The target is the CSON014215 protein of the biting midge Culicoides sonorensis, possibly just one domain of it, and the binder is a nanobody of 121 residues. All structures and binding outcomes here come from computation, not measurement.

Target sequence: MFLNKEARAEIVGPTVKYLTPGSTLKLICRVLQSTEKTAYIFWYHNNRMINYDMDRGINVSTEADFHNSELTILHANKEHSGNYTCVPQNSQPASTIVHIFKEVIFSESIQLLSKQVIAENVK

Starting nanobody: QVQLQESGGGLEQPGGSLRLSCATSGVLSSLDVVGWYRQAPGKQRELVATFLFGGRAKYADFVEGRFTISRDNAKNTVYLQMNGLRPEDTAVYYCHAVRAGRYPPRVYEYWGQGTQVTVSS

The predicted pose of the binder on its target:
């Protein structure tokens, strides 16, 4: 008896990621429940294709079996914040949100308030 | 709209060679992925060889160095050179192409009609 499920992508880890500027951003897209090899996995940042952006420091490496693709940005800055989507052949895409910002150290009162607002909005 | 037309299939002896061609109706260099699939009767279609972003070629493991994908952008044609043919290479070979929207995301896939390759025992 066959289950008639479509293949889907998954980006490893949480659906929201936080980094400081200068950190390495690494996203891994895996294709799940595929009955055939995919011929491609495309990457988009804020709906703009980034597979051709190696001269801008965005490296995409796709495994030979076409079930994994790794996106790497070694010195990520806040312009690399936003939505990242991987789109494999004949599969539902997957997305994650990346926030890159410099930690700001204020007075203790302001810092506590900021943490509370973030926690309430993430729910 | 991209149309793909394969040619060059036929009957060969084991150990023989064939060269498949795929003519594209559009600008070949504007396609993000081009490659070849095959399908034997009663089997699932499987990837044979593909050009990925920037023209790097990848091959299925069963190719074992026997096939070579190439392209001629001036002629808008993709080739598959098949050497060391085996009876298990018998299949219909399909040209495949993909164009991806730069913004917003959109994917267009194109398939040829297929060309028969038969390797006798």
């Amino acid at each position: 008896m066959f289950l008639n499920k479509e293949a889907r992508a998954e980006i490893v880890g949480p659906t929201v990621k936080y980094l400081t500027p200068g950190s390495t951003l690494k996203l891994i897209c895996r294709v799940l429940q595929s009955t055939e090899k995919t011929a491609y996995i495309f990457w988009y940042h804020n709906n703009r294709m980034i597979n051709y952006d190696m001269d801008r420091g965005i490296n995409v490496s796709t495994e030979a079996d076409f079930h994994n693709s790794e996106l790497t940005i070694l010195h990520a800055n806040k312009e690399h914040s936003g939505n990242y989507t991987c789109v494999p052949q004949n599969s539902q895409p997957a997305s994650t949100i990346v926030h890159i910002f410099k930690e700001v150290i204020f007075s203790e009162s302001i810092q506590l308030l900021s943490k509370q607002v973030i926690a309430e909005n993430v729910k | 709209q991209v149309q793909l037309q394969e040619s060059g299939g036929g009957l060969e002896q084991p150990g023989g060679s064939l060269r498949l061609s795929c003519a594209t109706s559009g600008v070949l260099s504007s396609l993000d992925v081009v490659g070849w699939y095959r399908q034997a009767p009663g089997k699932q279609r499987e990837l044979v060889a593909t050009f990925l972003f920037g023209g790097r070629a990848k091959y299925a493991d069963f190719v074992e160095g026997r096939f070579t994908i190439s392209r001629d952008n001036a002629k808008n044609t993709v080739y598959l050179q098949m050497n060391g043919l085996r009876p298990e290479d018998t299949a219909v070979y399909y040209c495949h192409a993909v164009r991806a929207g730069r913004y917003p995301p959109r994917v267009y896939e194109y398939w040829g009609q297929g060309t028969q390759v038969t390797v006798s025992s």

Residues are numbered sequentially along each chain, not by an antibody scheme, and all mutations are in the nanobody.

The starting design covers an aromatic patch on the target. Val33 in CDR1 and Val98 and Val107 in CDR3 lie against target Tyr40 and Phe42, while Asp32 and Phe53 meet target Phe42 and Tyr52. Leu47, Thr50, Leu52 and Lys58 gather around target Phe66. The CDR3 backbone hydrogen-bonds to target Tyr44 and Met49, and Glu109 to target Tyr40 and Gln89. This design is the first baseline, and each mutant is built on and compared with the baseline of the moment.

With leucine in place of Val33 and aspartate in place of Glu109, is the nanobody predicted to bind more tightly than the baseline?

Result: No, far less tightly, and no reliable binding pose emerges. Leucine may crowd target Tyr40 and Phe42, where valine fits, and the shorter aspartate may fall short of glutamate's hydrogen bonds. Either could be responsible.

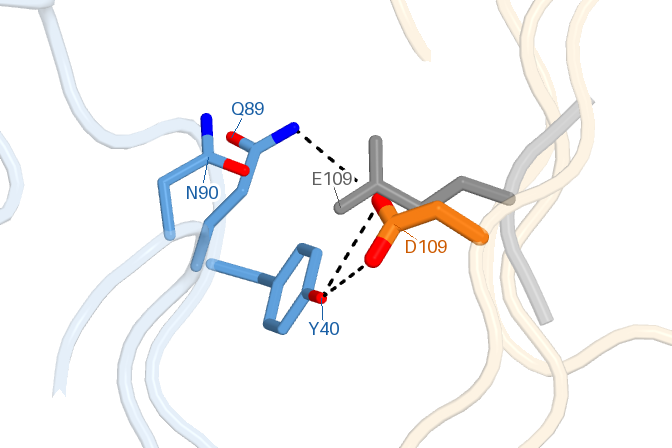
Aspartate in place of Glu109 near target Tyr40, Gln89 and Asn90, with the old side chain gray, the new one orange and target residues blue. Each close-up shows one of several predicted models, with close polar atoms joined by dashes; the text counts only contacts that most of the models share.

Do tyrosine in place of Phe53, isoleucine in place of Lys58, leucine in place of Gly101 and glutamine in place of Pro105 weaken the predicted interaction?

Result: Yes, they weaken it. Tyr53 gains a hydrogen bond to the backbone of target Ile41 but leaves Met49. Ile58 still touches target Phe66 but cannot make lysine's bonds to the backbone of Thr62 and Glu63. Leu101 keeps its backbone bond, and Gln105 adds one to target Asn47. The losses, including Val33's contact with target Phe42, seem to outweigh the gains.

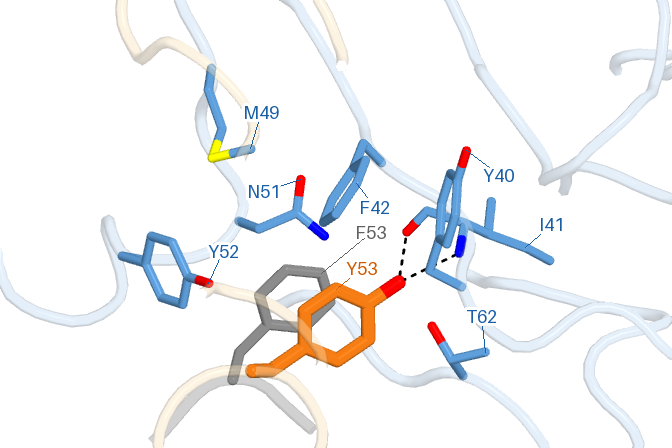
Tyrosine in place of Phe53, with target Ile41, Phe42, Met49, Asn51 and Tyr52.

Is predicted binding preserved with alanine in place of Val98 and arginine in place of Pro104?

Result: Preserved and improved, so this mutant becomes the baseline. Ala98 still reaches target Tyr40 and Phe42, while Arg104 only grazes the target. Arg106 gains a backbone hydrogen bond to target Tyr44, though Arg102 lets go of target Met49. A smaller side chain and one proline fewer may let CDR3 settle differently.

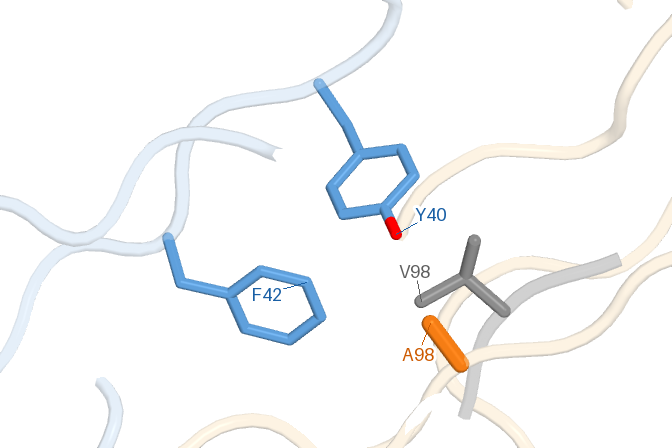
Alanine in place of Val98, with target Tyr40 and Phe42.

Would proline in place of Ala57 and glutamine in place of Glu109 give the target a stronger predicted partner?

Result: Yes, a stronger one, and both are carried forward. Gln109 keeps the hydrogen bond to target Tyr40 and now bonds to Asn90 and the backbone of Gln89, plausibly because an amide can donate as well as accept. Position 57 has no lasting target contact, so any contribution from proline is probably through the shape of CDR2.

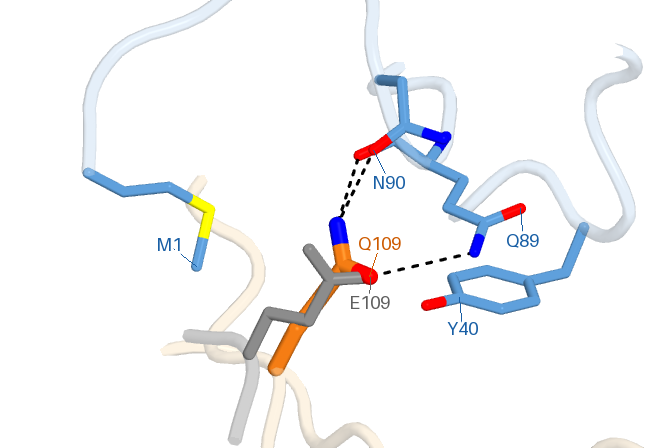
Glutamine in place of Glu109, with target Tyr40, Gln89 and Asn90.

Is a mutant with tyrosine in place of Asp32 and serine in place of Pro105 expected to bind more tightly than the baseline?

Result: No, far less tightly, with no trustworthy pose. In the baseline, Asp32 rests on target Phe42 and hydrogen-bonds to Tyr52, while Pro105 lies against target Tyr44 and Thr85. Tyrosine may be too bulky for the first site, and serine may loosen the loop at the second.

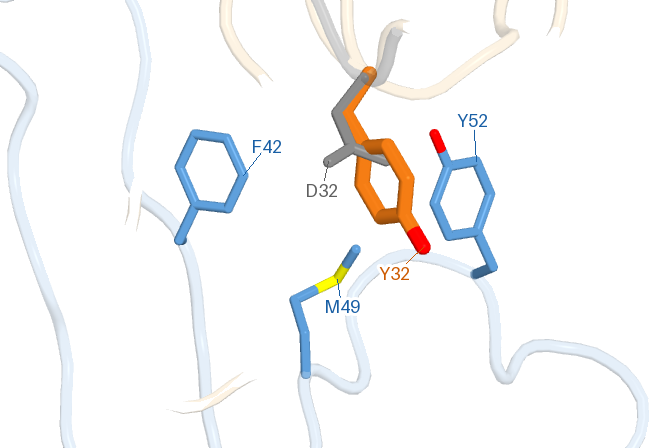
Tyrosine in place of Asp32, overlaid on the baseline pose, with target Phe42, Met49 and Tyr52.

Do tryptophan in place of Asp32 and isoleucine in place of Arg99 weaken the modelled interaction?

Result: Yes, it weakens. Trp32 makes no steady contact, forfeiting aspartate's packing and its bond to target Tyr52. Arg99 only brushes target Phe42 in the baseline, so position 32 is the likelier cause. An aromatic patch does not necessarily welcome another ring.

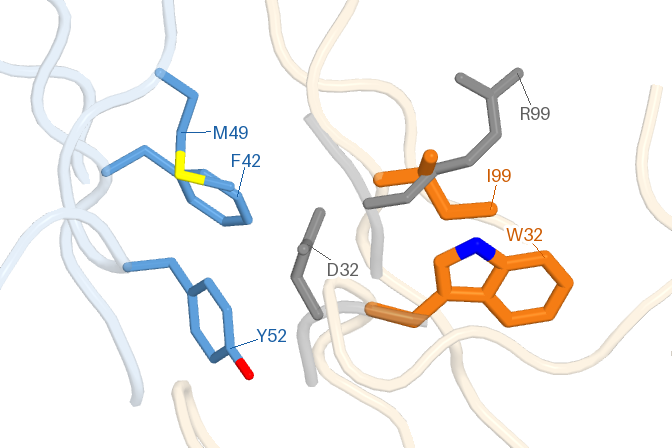
Tryptophan in place of Asp32 and isoleucine in place of Arg99, with target Phe42, Met49 and Tyr52.

Is predicted binding preserved with asparagine in place of Gly54 and arginine in place of Lys58?

Result: Yes, essentially preserved, and the baseline stands. Asn54 leans on target Tyr52, which glycine hardly reaches, and Arg58 lies on target Phe66 as lysine does. Lost hydrogen bonds from His96 and Gln109 may offset the added packing.

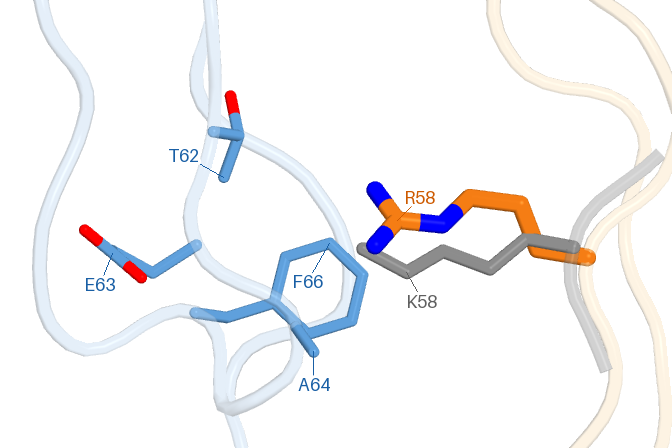
Arginine in place of Lys58, with target Thr62, Glu63, Ala64 and Phe66.

Would lysine in place of Arg99 and asparagine in place of Gly101 make a stronger partner in the model?

Result: No, an equivalent one, so neither is kept. Position 99 has little contact to lose. Position 101 bonds to target Tyr44 through its backbone, which asparagine supplies just as glycine does.

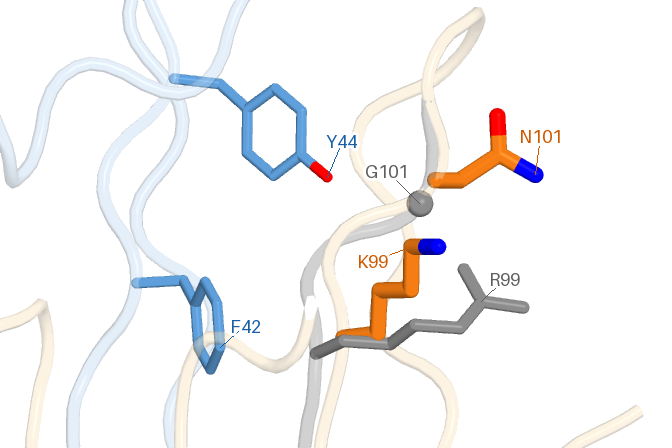
Asparagine in place of Gly101 and lysine in place of Arg99, with target Phe42 and Tyr44.

With asparagine in place of Phe53 and isoleucine in place of Lys58, is binding predicted to be tighter than the baseline's?

Result: No, far weaker. Asn53 keeps target Asn51 and Tyr52 but loses Phe42, while Ile58 stays on target Phe66. His96, Arg104 and Gln109 each lose a hydrogen bond. These changes do not fully explain so large a drop, though both mutants carrying Ile58 have fallen behind.

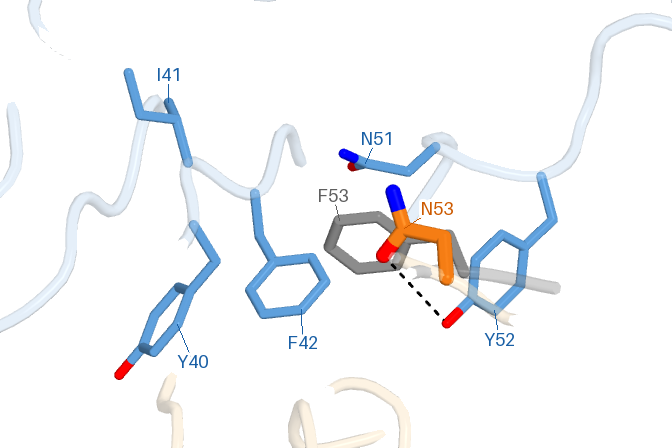
Asparagine in place of Phe53, with target Phe42, Asn51 and Tyr52.

Do leucine in place of Asp32, glycine in place of Val33, threonine in place of Ala98 and arginine in place of Tyr108 weaken the predicted interaction?

Result: Yes, severely, leaving no dependable pose. Leucine cannot hydrogen-bond to target Tyr52 as aspartate does, and glycine has no side chain to cover target Tyr40 and Phe42. Position 98 borders the same patch, whereas Tyr108 has no lasting target contact. The CDR1 changes are plausible causes, but neither is isolated.

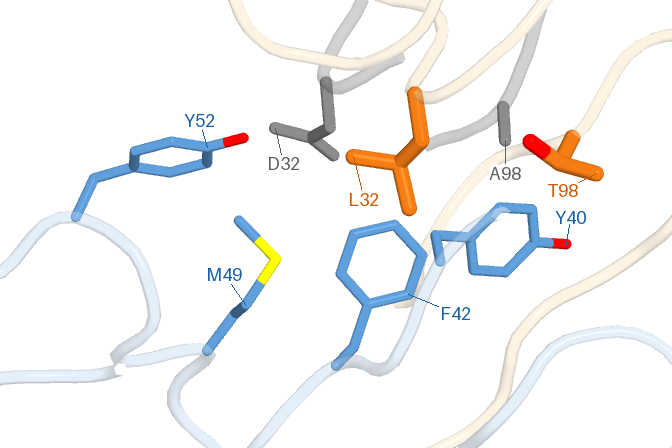
Leucine in place of Asp32 and threonine in place of Ala98, with target Tyr40, Phe42 and Tyr52.

Is modelled binding preserved with leucine in place of Ala98 and tyrosine in place of Gly101?

Result: No, it is reduced. Leu98 reaches beyond target Tyr40 to Phe42 and Gln89, and Tyr101 keeps the backbone bond to target Tyr44. However, Val33 loses target Phe42, and Tyr37 and His96 lose hydrogen bonds to target Gln89 and Tyr40 respectively. Leucine may win its contacts by displacing its neighbors.

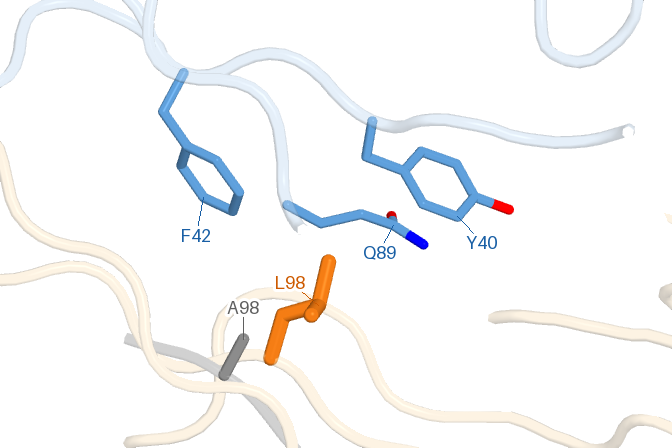
Leucine in place of Ala98, with target Tyr40, Phe42 and Gln89.

Would serine in place of Val33 and glutamate in place of Gln109 give the target a stronger predicted partner?

Result: No, a weaker one. Small, polar Ser33 only skims target Tyr40 and leaves Phe42. Glu109 bonds to target Tyr40 and Gln89 but not Asn90. The result fits a preference for valine and glutamine, without showing which matters more.

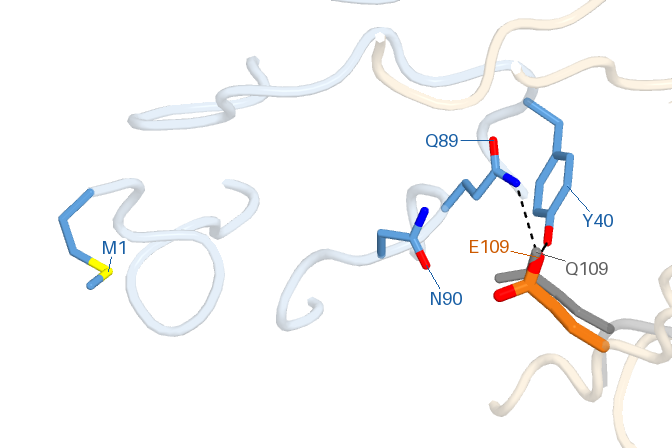
Glutamate in place of Gln109, with target Tyr40, Gln89 and Asn90.

Is a mutant with proline in place of Phe53, arginine in place of Lys58, valine in place of Ala98 and serine in place of Gly101 expected to bind more tightly?

Result: No, about as tightly, and the baseline stays. Pro53 touches target Tyr40, Phe42 and Tyr52, suggesting that an aromatic ring is dispensable here. Arg58 adds a bond to the backbone of target Ala64, while Val98 and Ser101 keep their predecessors' contacts. Losses at Val33, Leu52 and His96 may cancel the gains.

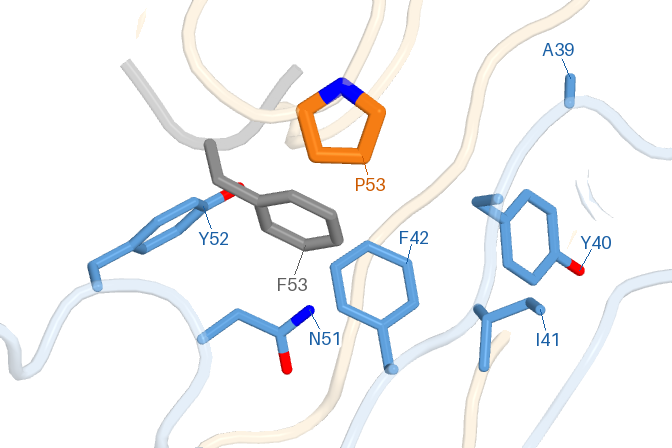
Proline in place of Phe53, with target Tyr40, Phe42, Asn51 and Tyr52.

Do leucines in place of Asp32, His96 and Arg106, with valine in place of Gln109, weaken the computed interaction?

Result: Yes, greatly, and the model finds no convincing pose. These hydrophobic side chains cannot reproduce the hydrogen bonds of Asp32 to target Tyr52, or of His96 and Gln109 to target Tyr40, which may explain the loss. Arg106 bonds through its backbone, so the effect of replacing it is less clear.

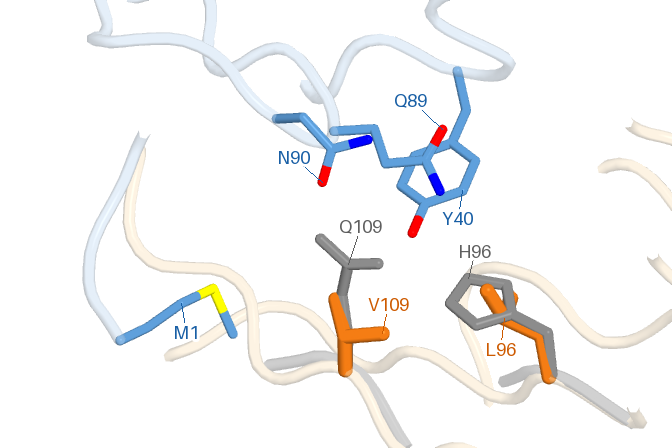
Valine in place of Gln109 and leucine in place of His96, overlaid on the baseline pose, with target Tyr40, Gln89 and Asn90.

Is predicted binding preserved with arginines in place of Phe53, Gly55 and Lys58, and isoleucine in place of Gly101?

Result: Preserved and improved, and all four are kept. Arg53 retains only target Tyr52, but Arg55 bonds to the backbone of target Val60. Arg58 bonds to the backbone of target Ala39 while lying against Thr62 and Phe66. Thr50 also gains a bond to target Ala39, and Ile101 keeps its backbone bond. Arginine's reach toward backbone carbonyls may help, although Arg58 brings no gain in two earlier mutants, so the credit belongs to the combination.

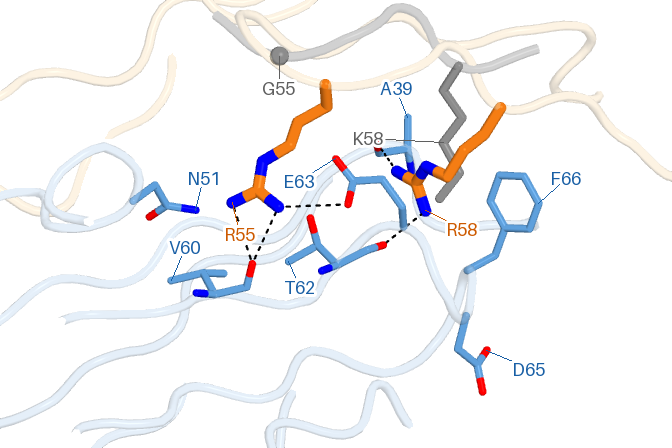
Arginines in place of Lys58 and Gly55, with target Ala39, Val60, Thr62 and Phe66.

This last mutant is the best overall, predicted to bind far better than the start and with a confidently modelled interface. It carries Arg53, Arg55, Pro57, Arg58, Ala98, Ile101, Arg104 and Gln109.

Final nanobody: QVQLQESGGGLEQPGGSLRLSCATSGVLSSLDVVGWYRQAPGKQRELVATFLRGRRPRYADFVEGRFTISRDNAKNTVYLQMNGLRPEDTAVYYCHAARAIRYRPRVYQYWGQGTQVTVSS

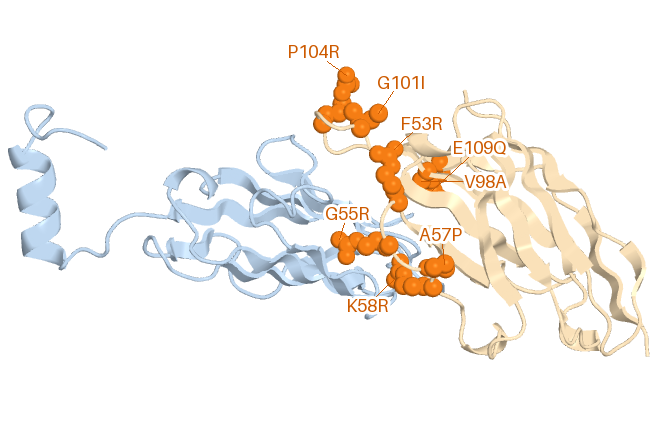
The final complex, with the target pale blue, the nanobody pale orange and side chains that differ from the start as orange spheres.

The predictions favor compact side chains over target Tyr40 and Phe42, with valine at nanobody position 33 and alanine, or perhaps valine, at 98. They favor hydrogen bonding around that patch, from Asp32 to target Tyr52 and from Gln109 to target Tyr40, Gln89 and Asn90. CDR3 holds target Tyr44, Asn47 and Met49 largely through its backbone, so position 101 accepts varied side chains, while Pro105 covers Tyr44. In CDR2, arginines at 55 and 58, alongside Arg53, reach the target's backbone, and Arg58 and Leu47 cover target Phe66.

The predictions disfavor bulky or hydrophobic replacements for Asp32, the tested departures from Val33, isoleucine at 58, leucine at 98, and acidic or hydrophobic residues at 109. Since every mutant combines several mutations, each of these preferences remains an inference.